User: Which surface of the target does this minibinder cover? The target is a GSKIP domain-containing protein from Smittium megazygosporum.

Target: MQDLNEELENSLKDHSYGILGYRILQSDKESSPRAYVDLLEGVTLLLQISIRGYNTVEIESNGTDNAATGKIKVGSTYESLTALLRQNSGGFREKMYTELYSALEKVKNE

Starting binder: SVFFSKKEILEEIEYLMEIADKESRKILKKFKDALKNDNGSPSKEMIEEAKDVLKKEMKEMEEN

Backbone model:
Amino acid sequence: MQDLNEELENSLKDHSYGILGYRILQSDKESSPRAYVDLLEGVTLLLQISIRGYNTVEIESNGTDNAATGKIKVGSTYESLTALLRQNSGGFREKMYTELYSALEKVKNE
Amino acid sequence: SVFFSKKEILEEIEYLMEIADKESRKILKKFKDALKNDNGSPSKEMIEEAKDVLKKEMKEMEEN
Repeated sequence: MQDLNEELENSLKDHSYGILGYRILQSDKESSPRAYVDLLEGVTLLLQISIRGYNTVEIESNGTDNAATGKIKVGSTYESLTALLRQNSGGFREKMYTELYSALEKVKNE
Repeated sequence: SVFFSKKEILEEIEYLMEIADKESRKILKKFKDALKNDNGSPSKEMIEEAKDVLKKEMKEMEEN
């Protein structure tokens, strides 16, 4: 059996370089795991993982004029957390590409 | 620093190919094909070209 709680935690740890933080919610065995994810834009997502992938369940925003909330797609399912964050967080995307550049410097060459 | 797996690099390269101009896409495709090859690895020149494409895309993101 796939352990979605472990997958969610590992995925969030792997993406911590590009978010402000996360807090994994306790869930029973029959519910899909969820976490609050604080984006660099100051928006908090309620993130969910299931056998179909990752989706945003809802959005928490601390202001009337946070333009980042208008670009976030609730309900859309992504095959990976990377895809979800790339599409929904420009701040994450900038950090990710900085890390990708560093990773390319380390690729073994012939 | 957390972005070291070959699979993760390939995923992002494919995304960049979707948004890049024709010339950059050719560069990225050569890099991708070489990185996927179990019997080899990309040349230093291919790596530098891919880094140049990525740098260009990062600059465009800052301007938008």

Expert: It covers a mostly helical surface near the target's C-terminus, where Met96, Tyr97, Leu100, Tyr101, Leu104 and Val107 form a hydrophobic strip bordered by charged residues. All structures and binding effects discussed here are computed predictions, not measurements. Each mutant is compared with the template, the best design so far.

User: What does E11R do to the starting binder?

Expert: Binder Glu11, in helix 1, has no stable target contact. Predicted affinity is essentially unchanged, so the template stays. The arginine only grazes target Ser80, probably too lightly to matter.

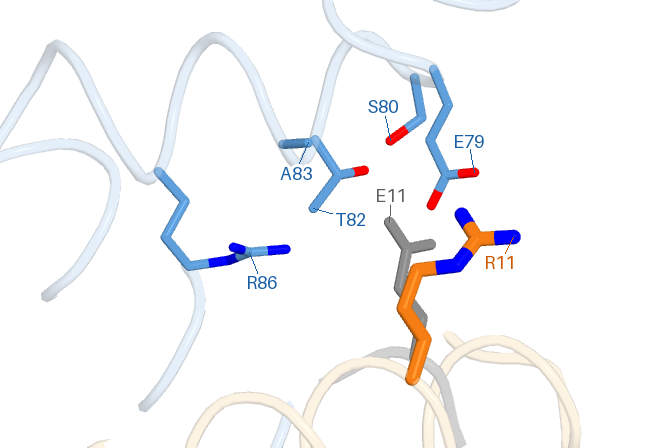
E11R near target Ser80 and Arg86, with the old side chain gray, the new one orange and target residues blue. Dashes in these pictures mark polar contacts in a single prediction; some don't hold up in repeat predictions, and the text doesn't count them.

User: And G40V?

Expert: Binder Gly40 sits in a loop without engaging the target. The mutant is predicted to bind about equally well and is not kept. Valine finds no partner either, while neighboring Ser41 trades a hydrogen bond for packing against the target's tail.

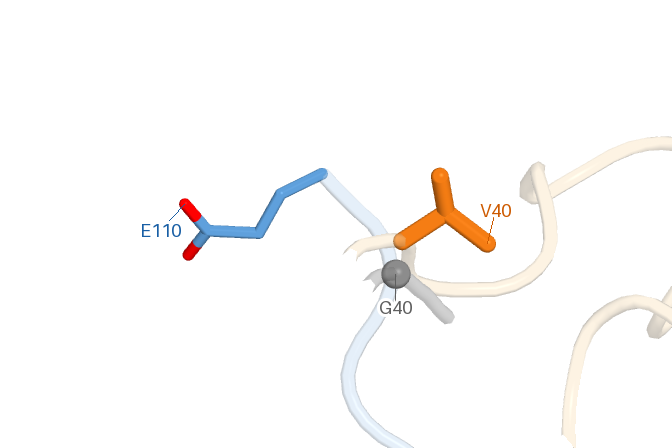
G40V beside target Glu110.

User: What about E12F with K44F?

Expert: Binder Glu12, in helix 1, forms a salt bridge with target Arg86 and touches Met96; Lys44, in helix 3, meets target Asn109. Predicted affinity falls sharply. The binder cannot be placed reliably, so losing the salt bridge is only one possible cause.

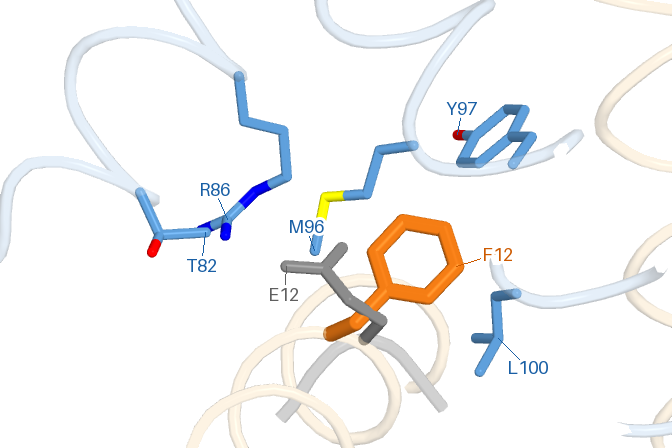
E12F with target Arg86 and Met96.

User: And E12Y with P42E?

Expert: Glu12 is replaced alongside binder Pro42, a loop residue that rests against target Val107 and shares a backbone hydrogen bond with Glu110. This mutant is predicted to bind far worse, with no dependable binding arrangement. Lost charge pairing or a looser loop could be responsible.

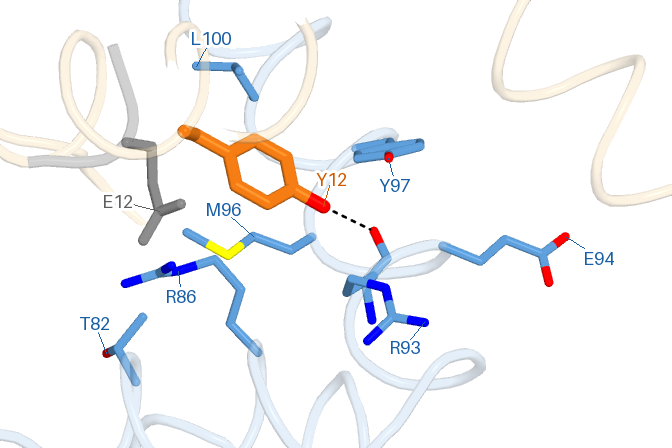
E12Y among target Arg86, Met96 and Tyr97.

User: How does S1P with L16E fare?

Expert: Binder Ser1, at the N-terminus, brushes target Glu99, and Leu16 in helix 1 lies against target Tyr97. Predicted affinity drops steeply, and the binder's position becomes uncertain. A charge against the hydrophobic strip is plausibly costly, though the proline's effect is not separated.

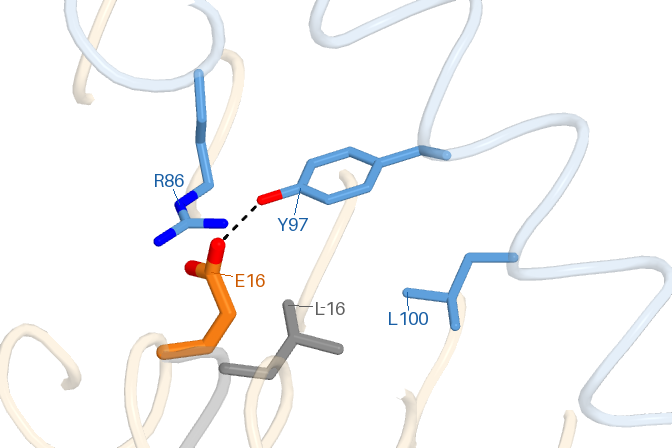
L16E near target Tyr97 and Leu100.

User: What happens with Y15A?

Expert: Binder Tyr15, in helix 1, leans on target Arg86. The mutant is predicted to bind better and becomes the template. Alanine still touches Arg86, binder Met61 gains contact with target Glu94, and binder Ser41 loses its hydrogen bond to the target. The ring seems dispensable, but these contacts do not clearly explain the gain.

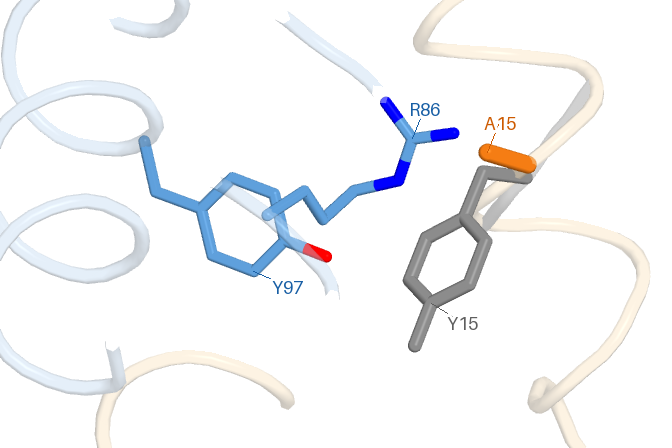
Y15A with target Arg86 and Tyr97.

User: What about E12A with E57Q?

Expert: Binder Glu12 pairs with target Arg86, whereas Glu57 in helix 3 has no consistent partner. Predicted affinity falls, so neither substitution is kept. Ala12 touches target Met96 and Leu100, and Gln57 remains unengaged. The missing salt bridge is the likelier cause.

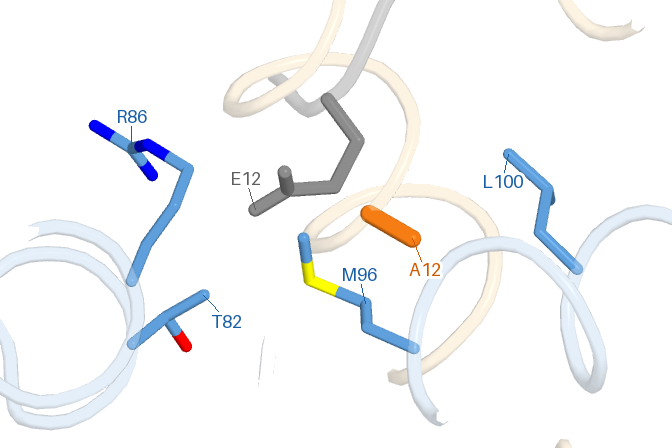
E12A near target Arg86, Met96 and Leu100.

User: And K44L with K51R?

Expert: In binder helix 3, Lys44 touches target Asn109, while Lys51 lies along target Tyr101 and Leu104 and forms a salt bridge with Glu105. Binding is predicted to be far worse, and no reliable complex emerges. Arginine preserves the charge, so its bulkier tip or the change at 44 may be responsible.

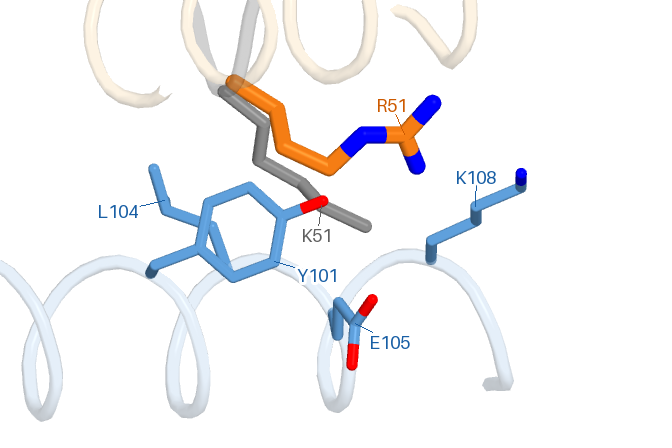
K51R among target Tyr101, Leu104 and Glu105.

User: What does L54T do?

Expert: Binder Leu54, in helix 3, nestles among target Tyr97, Leu100 and Tyr101. Predicted affinity falls a long way. Threonine reaches the same residues, but being shorter and polar, it probably fills this hydrophobic site poorly and buries a hydroxyl.

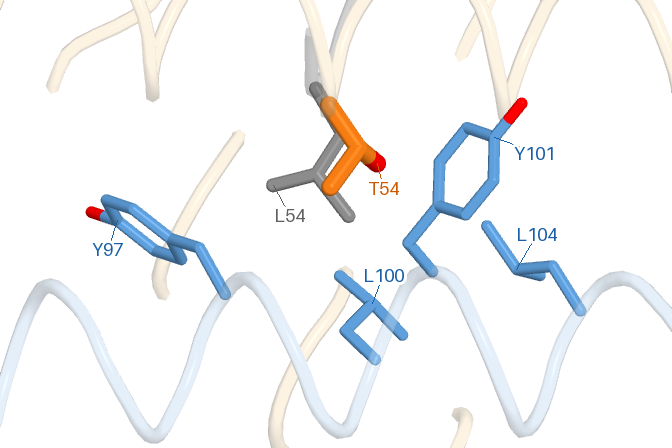
L54T among target Tyr97, Leu100 and Tyr101.

User: How about E12A with S41K?

Expert: Binder Glu12 bridges to target Arg86, and loop residue Ser41 touches target Asn109. The mutant is predicted to bind worse. Lys41 adds contact with target Glu110, but Ala12 cannot pair with Arg86, and binder Lys51 loses its bridge to target Glu105. Either loss could contribute.

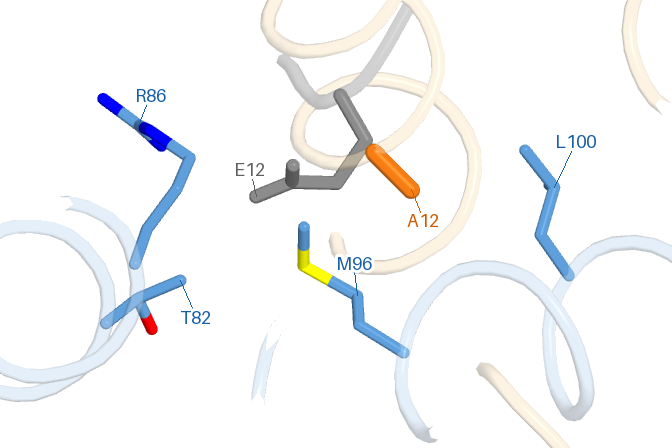
E12A with target Thr82, Arg86 and Met96.

User: And K51Q with E62R?

Expert: Binder Lys51 pairs with target Glu105, while Glu62, late in helix 3, sits near the like-charged target Glu94. Predicted affinity rises, and both substitutions join Y15A in the template. Gln51 retains packing with target Tyr101 and Leu104 and hydrogen bonds to Glu105 and the Tyr101 backbone. Arg62 forms a salt bridge with Glu94, and binder Glu48 gains one with target Lys108. Turning repulsion into attraction plausibly helps, although neither substitution is tested alone.

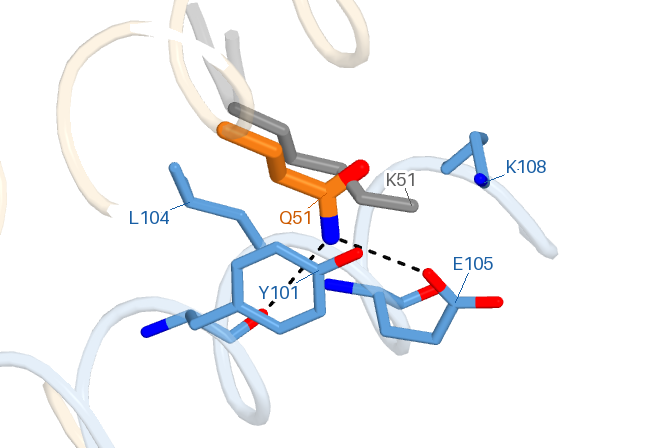
K51Q with target Tyr101, Leu104, Glu105 and Lys108.

User: What about E12A with M58I?

Expert: Binder Glu12 still holds target Arg86, and Met58 in helix 3 contacts target Tyr97 and Thr98. This pair is predicted to bind worse and is dropped. Ile58 keeps those neighbors, but Ala12 merely skims target Leu100. Suspicion again falls on the broken salt bridge.

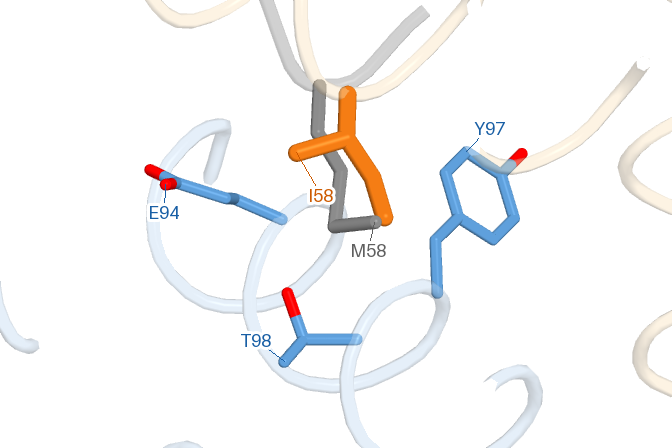
M58I near target Glu94, Tyr97 and Thr98.

User: How does I47K with L54A fare?

Expert: Binder Ile47, in helix 3, covers target Leu104, Val107 and Lys108, while Leu54 sits against target Tyr97, Leu100 and Tyr101. Predicted affinity plunges, leaving no trustworthy placement. Adding charge at one hydrophobic contact while hollowing out another likely undermines the interface core.

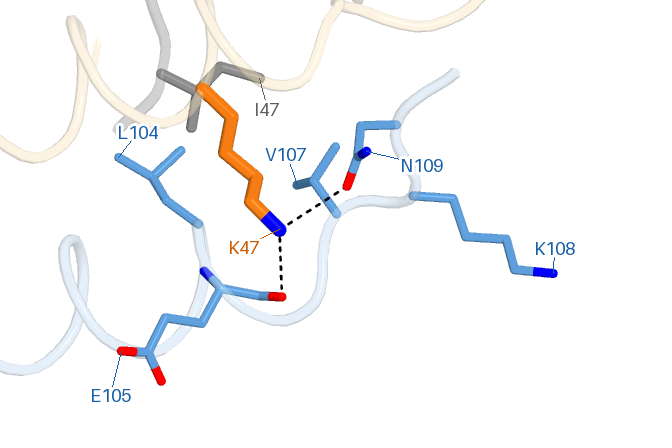
I47K beside target Leu104, Val107 and Lys108.

User: And M58I with M61E?

Expert: Binder Met58 touches target Tyr97 and Thr98; Met61, a turn along, touches target Arg93, Glu94 and Tyr97. The mutant is predicted to bind better, and both substitutions enter the template. Glu61 forms a salt bridge with Arg93, and Ile58 adds contact with Glu94. The new charge pair is a plausible reason, but isoleucine may contribute too.

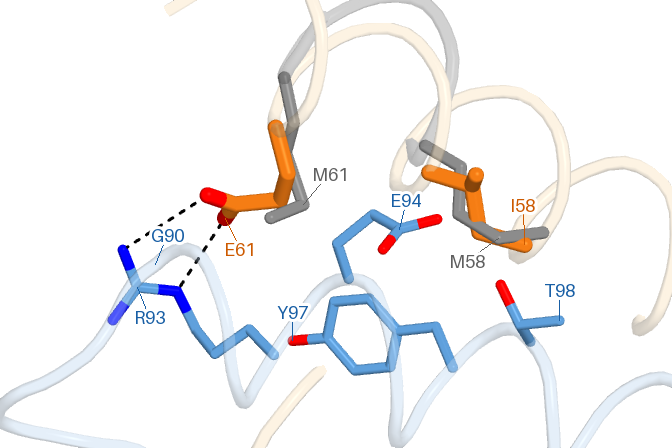
M61E and M58I with target Arg93, Glu94, Tyr97 and Thr98.

User: What does L54T do on this template?

Expert: Binder Leu54 still meets target Tyr97, Leu100 and Tyr101. Predicted binding is again far worse. Thr54 hydrogen bonds to Tyr101 but loses Leu100, and the binder shifts, taking its Ile47 off target Leu104. The hydrogen bond apparently cannot replace leucine's hydrophobic fit.

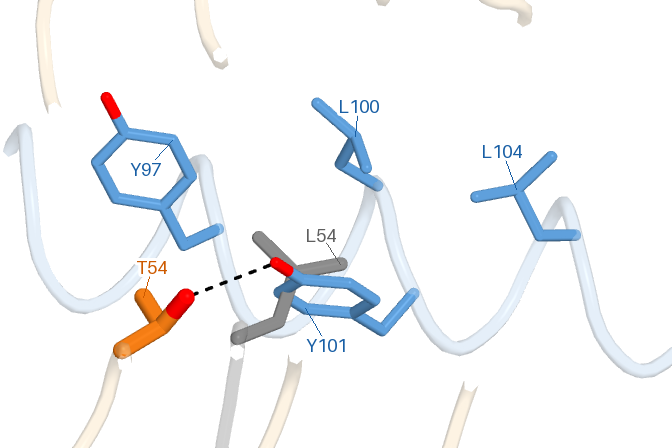
L54T with target Tyr97, Leu100, Tyr101 and Leu104.

User: And Q51L together with L54T?

Expert: Binder Gln51 now hydrogen bonds to target Tyr101, Glu105 and Lys108, beside the site that Leu54 fills. Predicted affinity falls heavily. Leu51 touches those partners without hydrogen bonding, and Thr54 keeps leucine's neighbors. Since L54T alone causes a large predicted loss, it may account for this one.

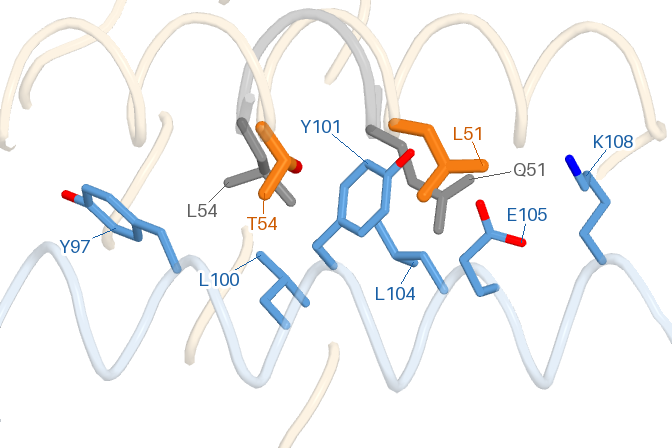
Q51L and L54T along target Tyr97, Tyr101 and Glu105.

User: What about L35Y with E57Q?

Expert: Binder Leu35, in helix 2, makes no lasting target contact, and Glu57 now touches target Tyr97. Predicted affinity holds about level, so the template stays. Tyr35 reaches target Val107 and Gln57 keeps Tyr97, suggesting either small effects or effects that cancel.

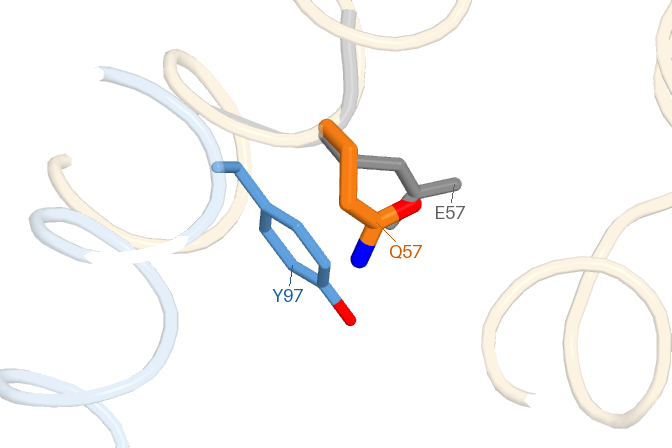
E57Q beside target Tyr97.

User: And L35Y alone?

Expert: Only the binder's unengaged Leu35 changes. The mutant is predicted to bind much like the template and is not adopted. Tyr35 again reaches target Val107, so that contact appears to add little, and E57Q looks roughly neutral too.

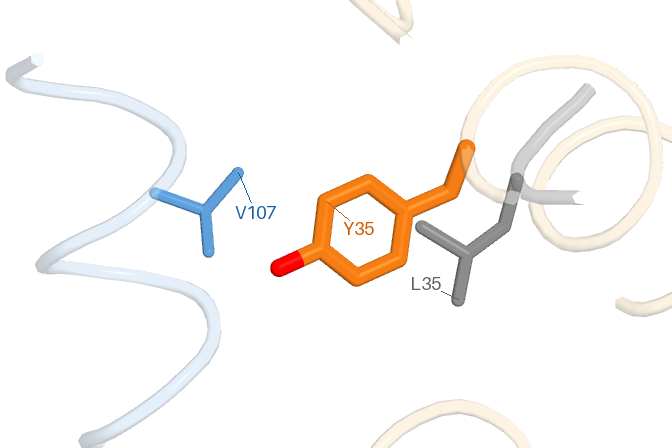
L35Y beside target Val107.

User: Which design is best overall?

Expert: The template carrying Y15A, K51Q, M58I, M61E and E62R is predicted to bind far better than the starting binder, and its interface is modelled with confidence.

Final binder: SVFFSKKEILEEIEALMEIADKESRKILKKFKDALKNDNGSPSKEMIEEAQDVLKKEIKEEREN

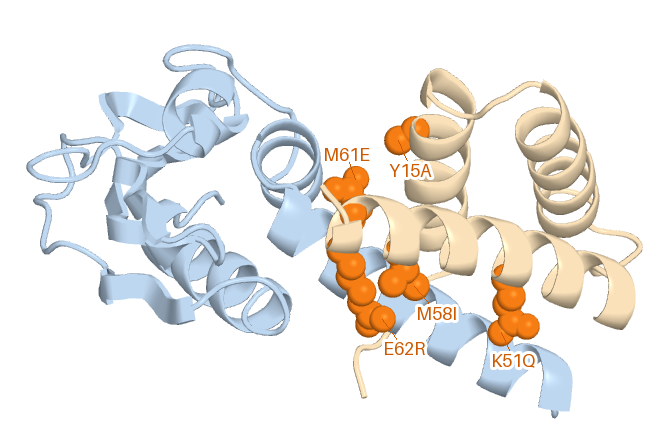
The final complex, with the target pale blue, the binder pale orange and side chains that differ from the start as orange spheres.

User: What does this target want from a binder?

Expert: The predictions favor substantial hydrophobic side chains along the target strip from Tyr97 to Val107. Binder Leu54 has the clearest support. Leu16 and Ile47 also appear important, though they change only in paired substitutions, and Phe4, Ile9 and Phe31 add untested packing.

Around that core, the predictions favor complementary polar residues: binder Glu12 facing target Arg86, Glu61 facing Arg93, Arg62 facing Glu94, and Gln51 hydrogen bonding to Tyr101, Glu105 and Lys108. Much of this evidence also comes from pairs. Alanine is preferred to tyrosine at binder position 15, and isoleucine fits at 58.

They disfavor a smaller or polar residue at 54, and probably also charge at 16 or 47 and any loss of the acid at 12. Extra contacts at the rim, such as those from binder positions 11 and 35, bring no clear predicted benefit.